The target is a CSD domain-containing protein from Ensifer.

Target sequence: MITGTIMRFDFNRGYGFVQPEDGSRAVYVDARALYRSGIKSIFPGQTFRFEIWKDEKGRIAARNLRL

Starting antibody Fv, with heavy (H:) and light (L:) chains each numbered sequentially: VH: EVQLLESGPGLVKPSQTLSLTCTVSGGSISSIEYHWSWIRQHPGKGLEWIGYIYFTGRTNYNPSLKSRVAMSVDTSKNQFSLTLSSVTAADTAVYYCARDNLFIGAFDIWGQGTLVTVSS VL: DIQMTQSPSSLSASVGDRVTIACRASQSISILLNWYQQKPGKAPKLLIYAADNLESGVPSRFSGSGSGTDFTLTISSVRPEDFATYFCQQTTQYPDTFGQGTKVDIK

Backbone model:
Amino acid sequence: MITGTIMRFDFNRGYGFVQPEDGSRAVYVDARALYRSGIKSIFPGQTFRFEIWKDEKGRIAARNLRL
Amino acid sequence: EVQLLESGPGLVKPSQTLSLTCTVSGGSISSIEYHWSWIRQHPGKGLEWIGYIYFTGRTNYNPSLKSRVAMSVDTSKNQFSLTLSSVTAADTAVYYCARDNLFIGAFDIWGQGTLVTVSS
Amino acid sequence: DIQMTQSPSSLSASVGDRVTIACRASQSISILLNWYQQKPGKAPKLLIYAADNLESGVPSRFSGSGSGTDFTLTISSVRPEDFATYFCQQTTQYPDTFGQGTKVDIK
């Protein structure tokens, strides 16, 4: 689990990016990952704990997000 | 269809400041999914990442160059820029601008590169 | 900083040969390893990202493998247009760092 903060989330396109607090590269997050993690709403500056994985499309993504 | 093109002086004197601009065409620099990077290559040597700028103005610089590097973005002109101060012959290189695709973690589009020579 | 070491520094191959290039990281980079091709006088071109994902438009004769510290780029049957220098690059932590390159010459 690593901690990161929402950089940007585009609600119309259903995705955004989380900036890890350790300064490592930004990580993709989508509405599907949020839904599967039980997260119903997000706001600017919100912080998550999450795991990094490579998704089925080869993207470096967040999953299993916790508030 | 997205293209990046470097511009700036090809010859810089020692101790002066190197300035380059990258113009983005066929796409918007104001995109949440990209970092806009500078990478250089010495003749006969490998590639060195200089840093990136995000469209919000947030930057991240290679620690080896951080004291001499500044970057800026001009979203109205769809451009981002690099300055490198106090140059020496060691800064002679081909300078590339590149798009870092945050979905895949890679530089998926590069400019053609511009040679900058530091010489008296 | 993470050091990236490629081997060999250069190699010669005939059209149709299988070519392999190794890349080793000084510490684990998981799968965050990219491969680029650079032809003389040209910018690098992305071939492979995230260790084994082929970039759009890249011929299927190119493939990547590995995780952790040891990675391989393979060209299954070399073509004349594959004469180039190849670079690996890690992106787990900044600064992003590149291998020193492997020059592939066609006999």
């Amino acid at each position: 689990m690593i901690t990161g903060t929402i950089m940007r989330f585009d609600f119309n396109r259903g995705y955004g990016f989380v900036q890890p607090e350790d300064g490592s590269r930004a990580v993709y997050v989508d509405a599907r990952a949020l839904y599967r993690s039980g997260i119903k709403s997000i706001f600017p500056g919100q912080t998550f704990r999450f795991e990094i994985w490579k998704d089925e499309k080869g993207r470096i993504a967040a999953r299993n997000l916790r508030l | 269809e997205v293209q990046l093109l470097e511009s700036g002086p090809g010859l810089v004197k020692p101790s002066q400041t190197l300035s380059l601009t990258c113009t983005v065409s066929g796409g918007s620099i104001s995109s949440i999914e990209y970092h806009w990077s500078w990478i250089r290559q010495h003749p006969g040597k490998g590639l060195e990442w200089i840093g990136y700028i995000y469209f919000t103005g947030r930057t991240n610089y290679n620690p080896s160059l951080k004291s001499r590097v500044a970057m800026s973005v001009d979203t109205s002109k769809n451009q981002f820029s690099l300055t490198l101060s106090s140059v020496t012959a060691a800064d002679t290189a081909v300078y590339y601008c590149a798009r870092d695709n945050l979905f895949i973690g890679a530089f998926d589009i590069w400019g053609q590169g511009t040679l900058v020579t530091v010489s008296s | 900083d993470i050091q990236m070491t490629q081997s060999p520094s250069s190699l010669s191959a005939s059209v149709g040969d299988r070519v392999t290039i190794a890349c080793r990281a000084s510490q684990s980079i998981s799968i965050l390893l990219n491969w680029y091709q650079q032809k003389p006088g040209k910018a690098p071109k992305l071939l492979i990202y995230a260790a084994d994902n082929l970039e759009s438009g890249v011929p299927s004769r190119f493939s990547g493998s590995g995780s952790g510290t040891d990675f391989t780029l393979t060209i299954s049957s070399v073509r004349p247009e594959d004469f180039a220098t190849y670079f690996c690059q890690q992106t787990t932590q900044y600064p992003d760092t590149f291998g020193q390159g492997t020059k592939v010459d066609i006999k």

Every structure and binding outcome here comes from computation, not from measurement.

What happens with H:F55V, in CDR-H2? Predicted binding is about the same, and the starting design remains the current lead. The phenylalanine only grazes R8 (residues without a prefix are the target's). Valine makes no lasting contact, while neighbouring H:T56 comes to rest against R8, so the ring appears dispensable.

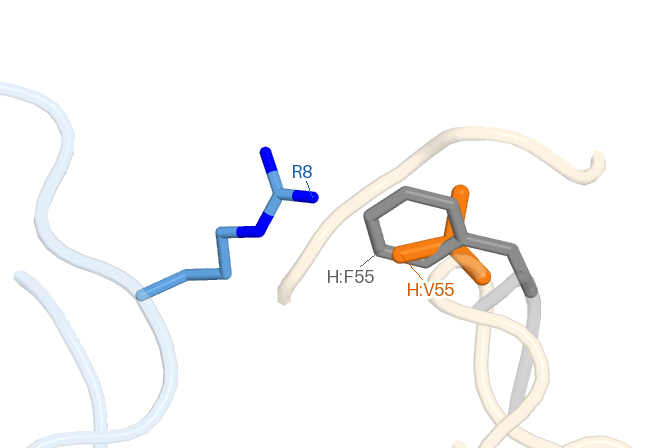
H:F55V beside target R8, with the old side chain gray, the new one orange and target residues blue. Here and below, any dashes link polar atoms that lie close in one sampled model; a bond that most other predictions lack is treated as absent in the text.

How does H:E33D fare in CDR-H1? It comes out ahead in the prediction and becomes the current lead. Glutamate lies against F17, whereas aspartate, one carbon shorter, lies against Y15 and hydrogen-bonds to it. The shorter reach may place the carboxylate better for that tyrosine in this design.

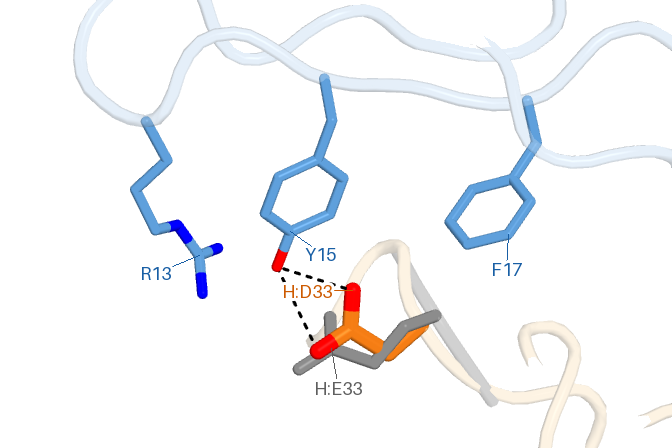
H:E33D with target R13, Y15 and F17.

And H:D33I, at the same position? Predicted binding is far weaker, so aspartate stays. Isoleucine cannot make the side-chain hydrogen bond to Y15, and the candidate has no reliable modelled pose. With no new contacts to inspect, we can only infer that this spot prefers an acidic group to a branched hydrocarbon.

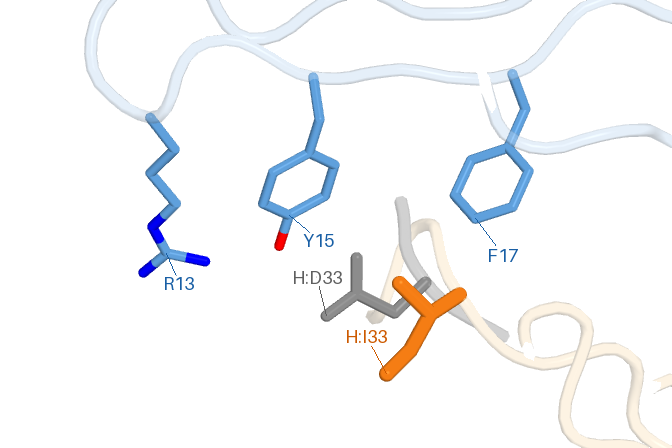
H:D33I with target R13, Y15 and F17.

What about H:I32V, next door? This candidate falls far behind in the prediction. Isoleucine nestles against R8, Y15 and F17, but with valine the model cannot place the antibody with confidence. Only one methylene group is removed, which suggests that a precise fit matters on this largely aromatic patch.

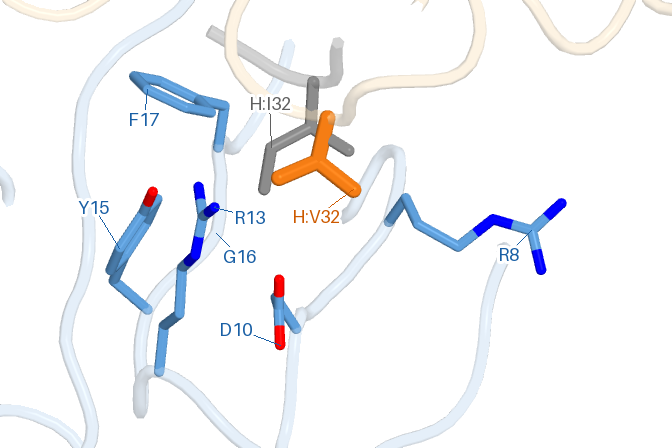
H:I32V with target R8, D10, R13, Y15, G16 and F17.

What does L:Y49D do in the light-chain framework? It makes predicted binding much weaker. Tyrosine brushes K57 and G58, and aspartate brushes only G58. Elsewhere, L:N53 stops packing against K54, and L:T92 gains a backbone hydrogen bond with R25. These small shifts hardly explain so large a drop, though the ring may help support the surrounding interface.

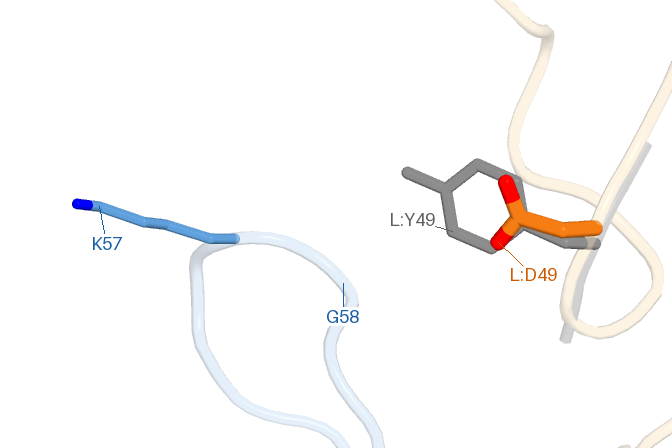
L:Y49D with target K57 and G58.

Where does H:H35F, in CDR-H1, leave us? Predicted binding is stronger, and the candidate becomes the current lead. Histidine scarcely reaches M7, while phenylalanine settles against both M7 and A26. A larger, nonpolar ring plausibly suits those two hydrophobic side chains. H:D33 also picks up a salt bridge with R13, which may contribute.

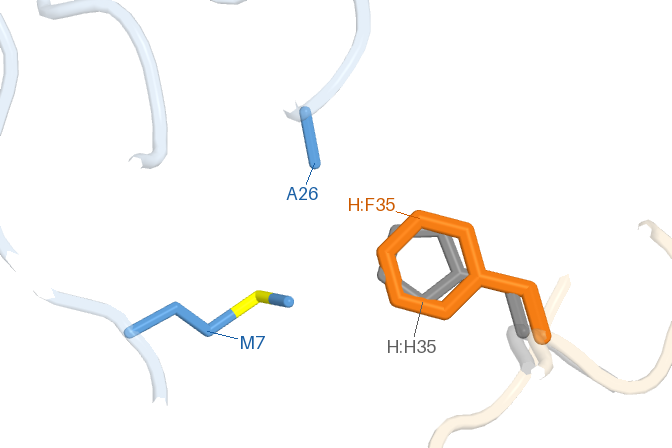
H:H35F with target M7 and A26.

What comes of H:G105W, in CDR-H3? It comes out ahead in the prediction and is carried forward with H:E33D and H:H35F. Glycine has only a glancing contact with R25. Tryptophan presses against R25, V27 and I60 and hydrogen-bonds to the backbone of A26, as suits a broad ring with an NH donor. L:Y49 now packs against G58 too. The H:D33 salt bridge with R13 and the L:T91 hydrogen bond to R25 disappear, but the new contacts apparently outweigh them.

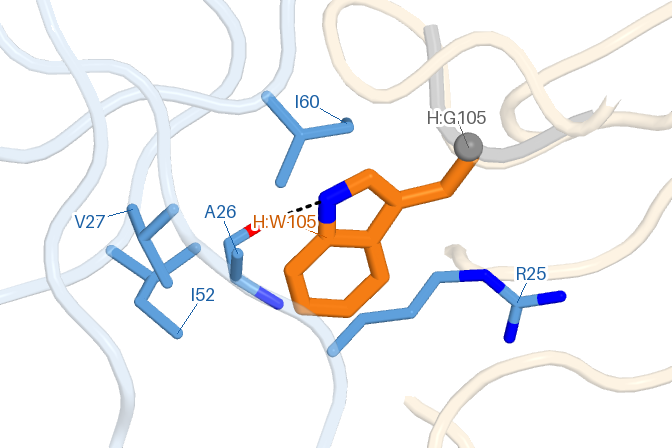
H:G105W with target R25, A26, V27, I52 and I60.

How does the framework respond to L:Y49V? The candidate lands far behind the current lead in the prediction. Tyrosine rests on G58, while valine keeps no steady hold on the target. Glycine leaves its backbone exposed for a flat ring to lie on, and valine is probably too short to reach it.

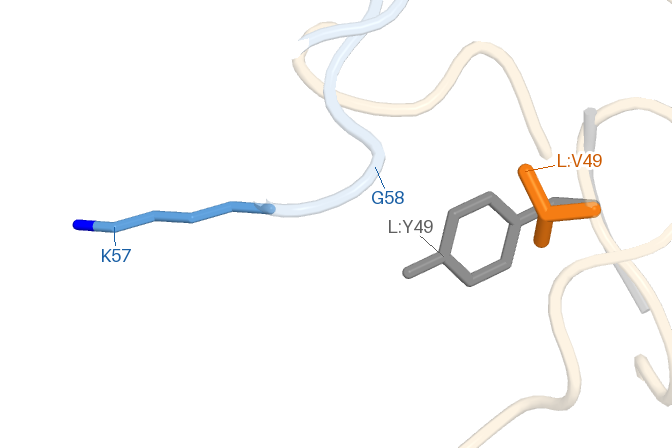
L:Y49V with target K57 and G58.

What follows from L:L32K, in CDR-L1? Predicted binding hardly moves, and leucine is kept. Its packing against I60 gives way to a faint contact between lysine and I52. Losing a hydrophobic contact might seem costly, but H:W105 also covers I60 and may make this one less important.

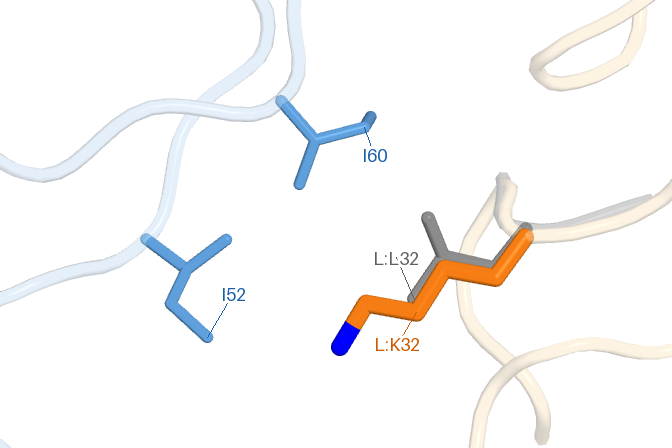
L:L32K with target I52 and I60.

And its neighbour, with L:I31L? The prediction puts this candidate level with the current lead, which is unchanged. Both isomers lie against K54, whose long hydrocarbon stem seems indifferent to where their side chains branch.

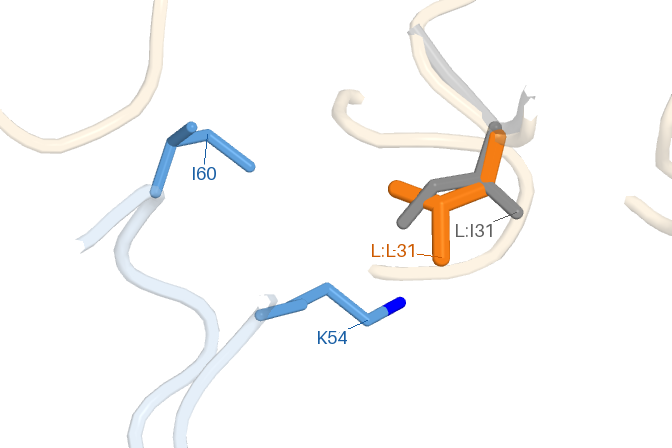
L:I31L with target K54 and I60.

What is the effect of L:D52N, in CDR-L2? Predicted binding is much the same, so aspartate remains. Its salt bridge with K54 becomes a hydrogen bond from the similarly sized amide. A neutral polar partner appears to serve this lysine about as well as a charged one.

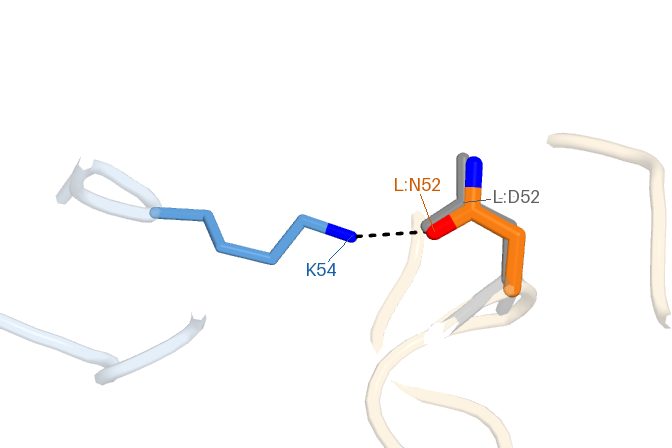
L:D52N with target K54.

How does L:Y49L compare? Predicted binding is far weaker. Leucine only skims G58, where tyrosine sits firmly. Beyond that, H:W105 loses V27, and L:A50 loses both its packing and its backbone hydrogen bond with K54. Aspartate, valine and leucine all fall well short here, suggesting that hydrophobicity alone cannot stand in for tyrosine's long, flat side chain.

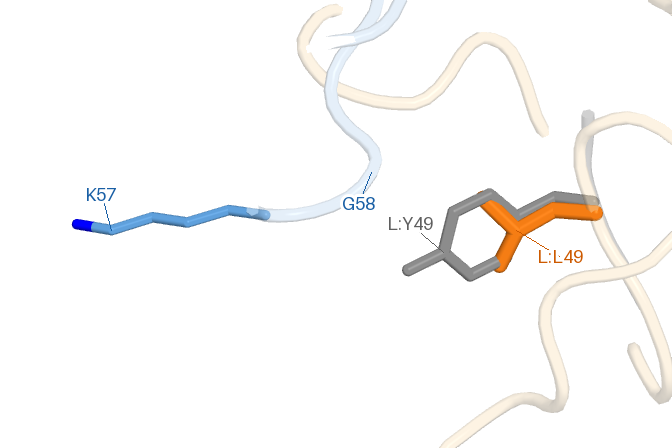
L:Y49L with target K57 and G58.

What does H:I32R bring to CDR-H1? It comes out far behind in the prediction. Arginine still packs against R8 but gives up Y15 and F17, and it puts one positive charge close to another. H:Y54 loses its contact with R8 as well. Repulsion probably adds to the cost, but the valine result suggests that disturbing isoleucine's fit is damaging even without a charge.

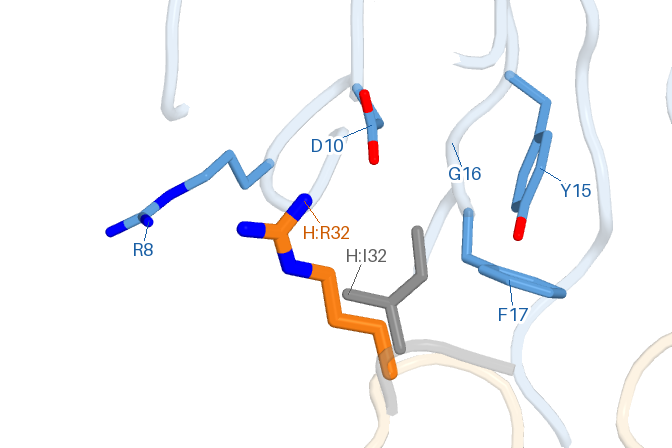
H:I32R with target R8, D10, Y15, G16 and F17.

What changes with L:A50V, in CDR-L2? Predicted binding holds about steady, and alanine stays. Valine keeps the packing against K54 and the hydrogen bond to it, which uses the binder's backbone and needs no particular side chain. It also reaches I60, but L:N53 stops packing against K54, so gain and loss may cancel.

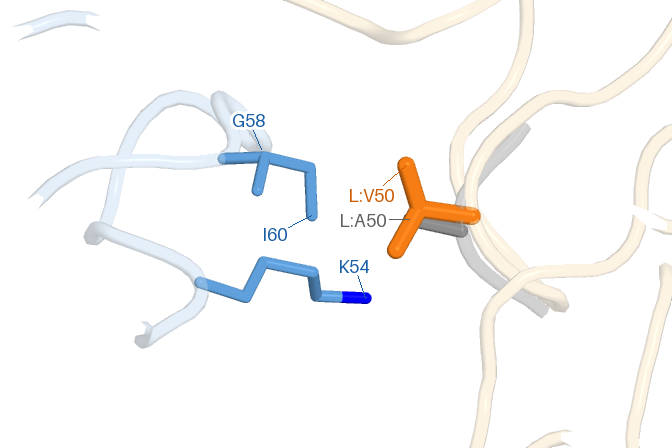
L:A50V with target K54, G58 and I60.

What if H:D33E restores the original glutamate? The two designs come out roughly even in the prediction, and the current lead stands. The hydrogen bond and packing with Y15 are exchanged for a salt bridge with R13 and packing against F17, while H:D100 gains packing against R25. Aspartate's earlier advantage does not reappear with H:F35 and H:W105 present, so the value of a replacement can evidently depend on its surroundings.

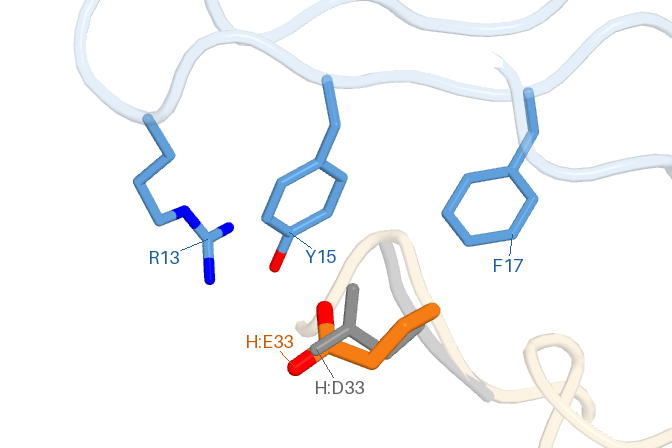
H:D33E with target R13, Y15 and F17.

The best design carries H:E33D, H:H35F and H:G105W. It comes out far ahead of the start in the prediction, with a confidently modelled interface.

Its sequence: VH: EVQLLESGPGLVKPSQTLSLTCTVSGGSISSIDYFWSWIRQHPGKGLEWIGYIYFTGRTNYNPSLKSRVAMSVDTSKNQFSLTLSSVTAADTAVYYCARDNLFIWAFDIWGQGTLVTVSS VL: DIQMTQSPSSLSASVGDRVTIACRASQSISILLNWYQQKPGKAPKLLIYAADNLESGVPSRFSGSGSGTDFTLTISSVRPEDFATYFCQQTTQYPDTFGQGTKVDIK

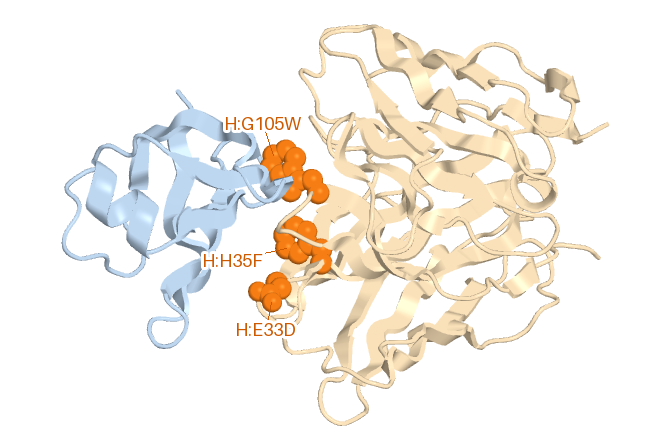
The whole final complex, with the target pale blue, the binder pale orange and side chains that differ from the start as orange spheres.

So what does this target want from a binder? The predictions favor close hydrophobic packing across its strands: isoleucine at H:32 against R8, Y15 and F17, phenylalanine at H:35 against M7, and tryptophan at H:105 against R25, V27 and I60. They also favor tyrosine at L:49, over G58, and an acidic residue at H:33, near Y15 and R13.

Other contacts in the model go untested. H:F103 packs against Y15, F17, Y28 and R59 and pairs its backbone with that of I60, while H:D100 and L:D96 form salt bridges with R25. There is more latitude at H:55, L:31, L:32, L:50 and L:52, where the replacements tried leave predicted binding about level.

The predictions argue against shortening H:I32 or putting a positive charge there beside R8, against a branched hydrocarbon at H:33, and against trading the ring of L:Y49 for a smaller side chain.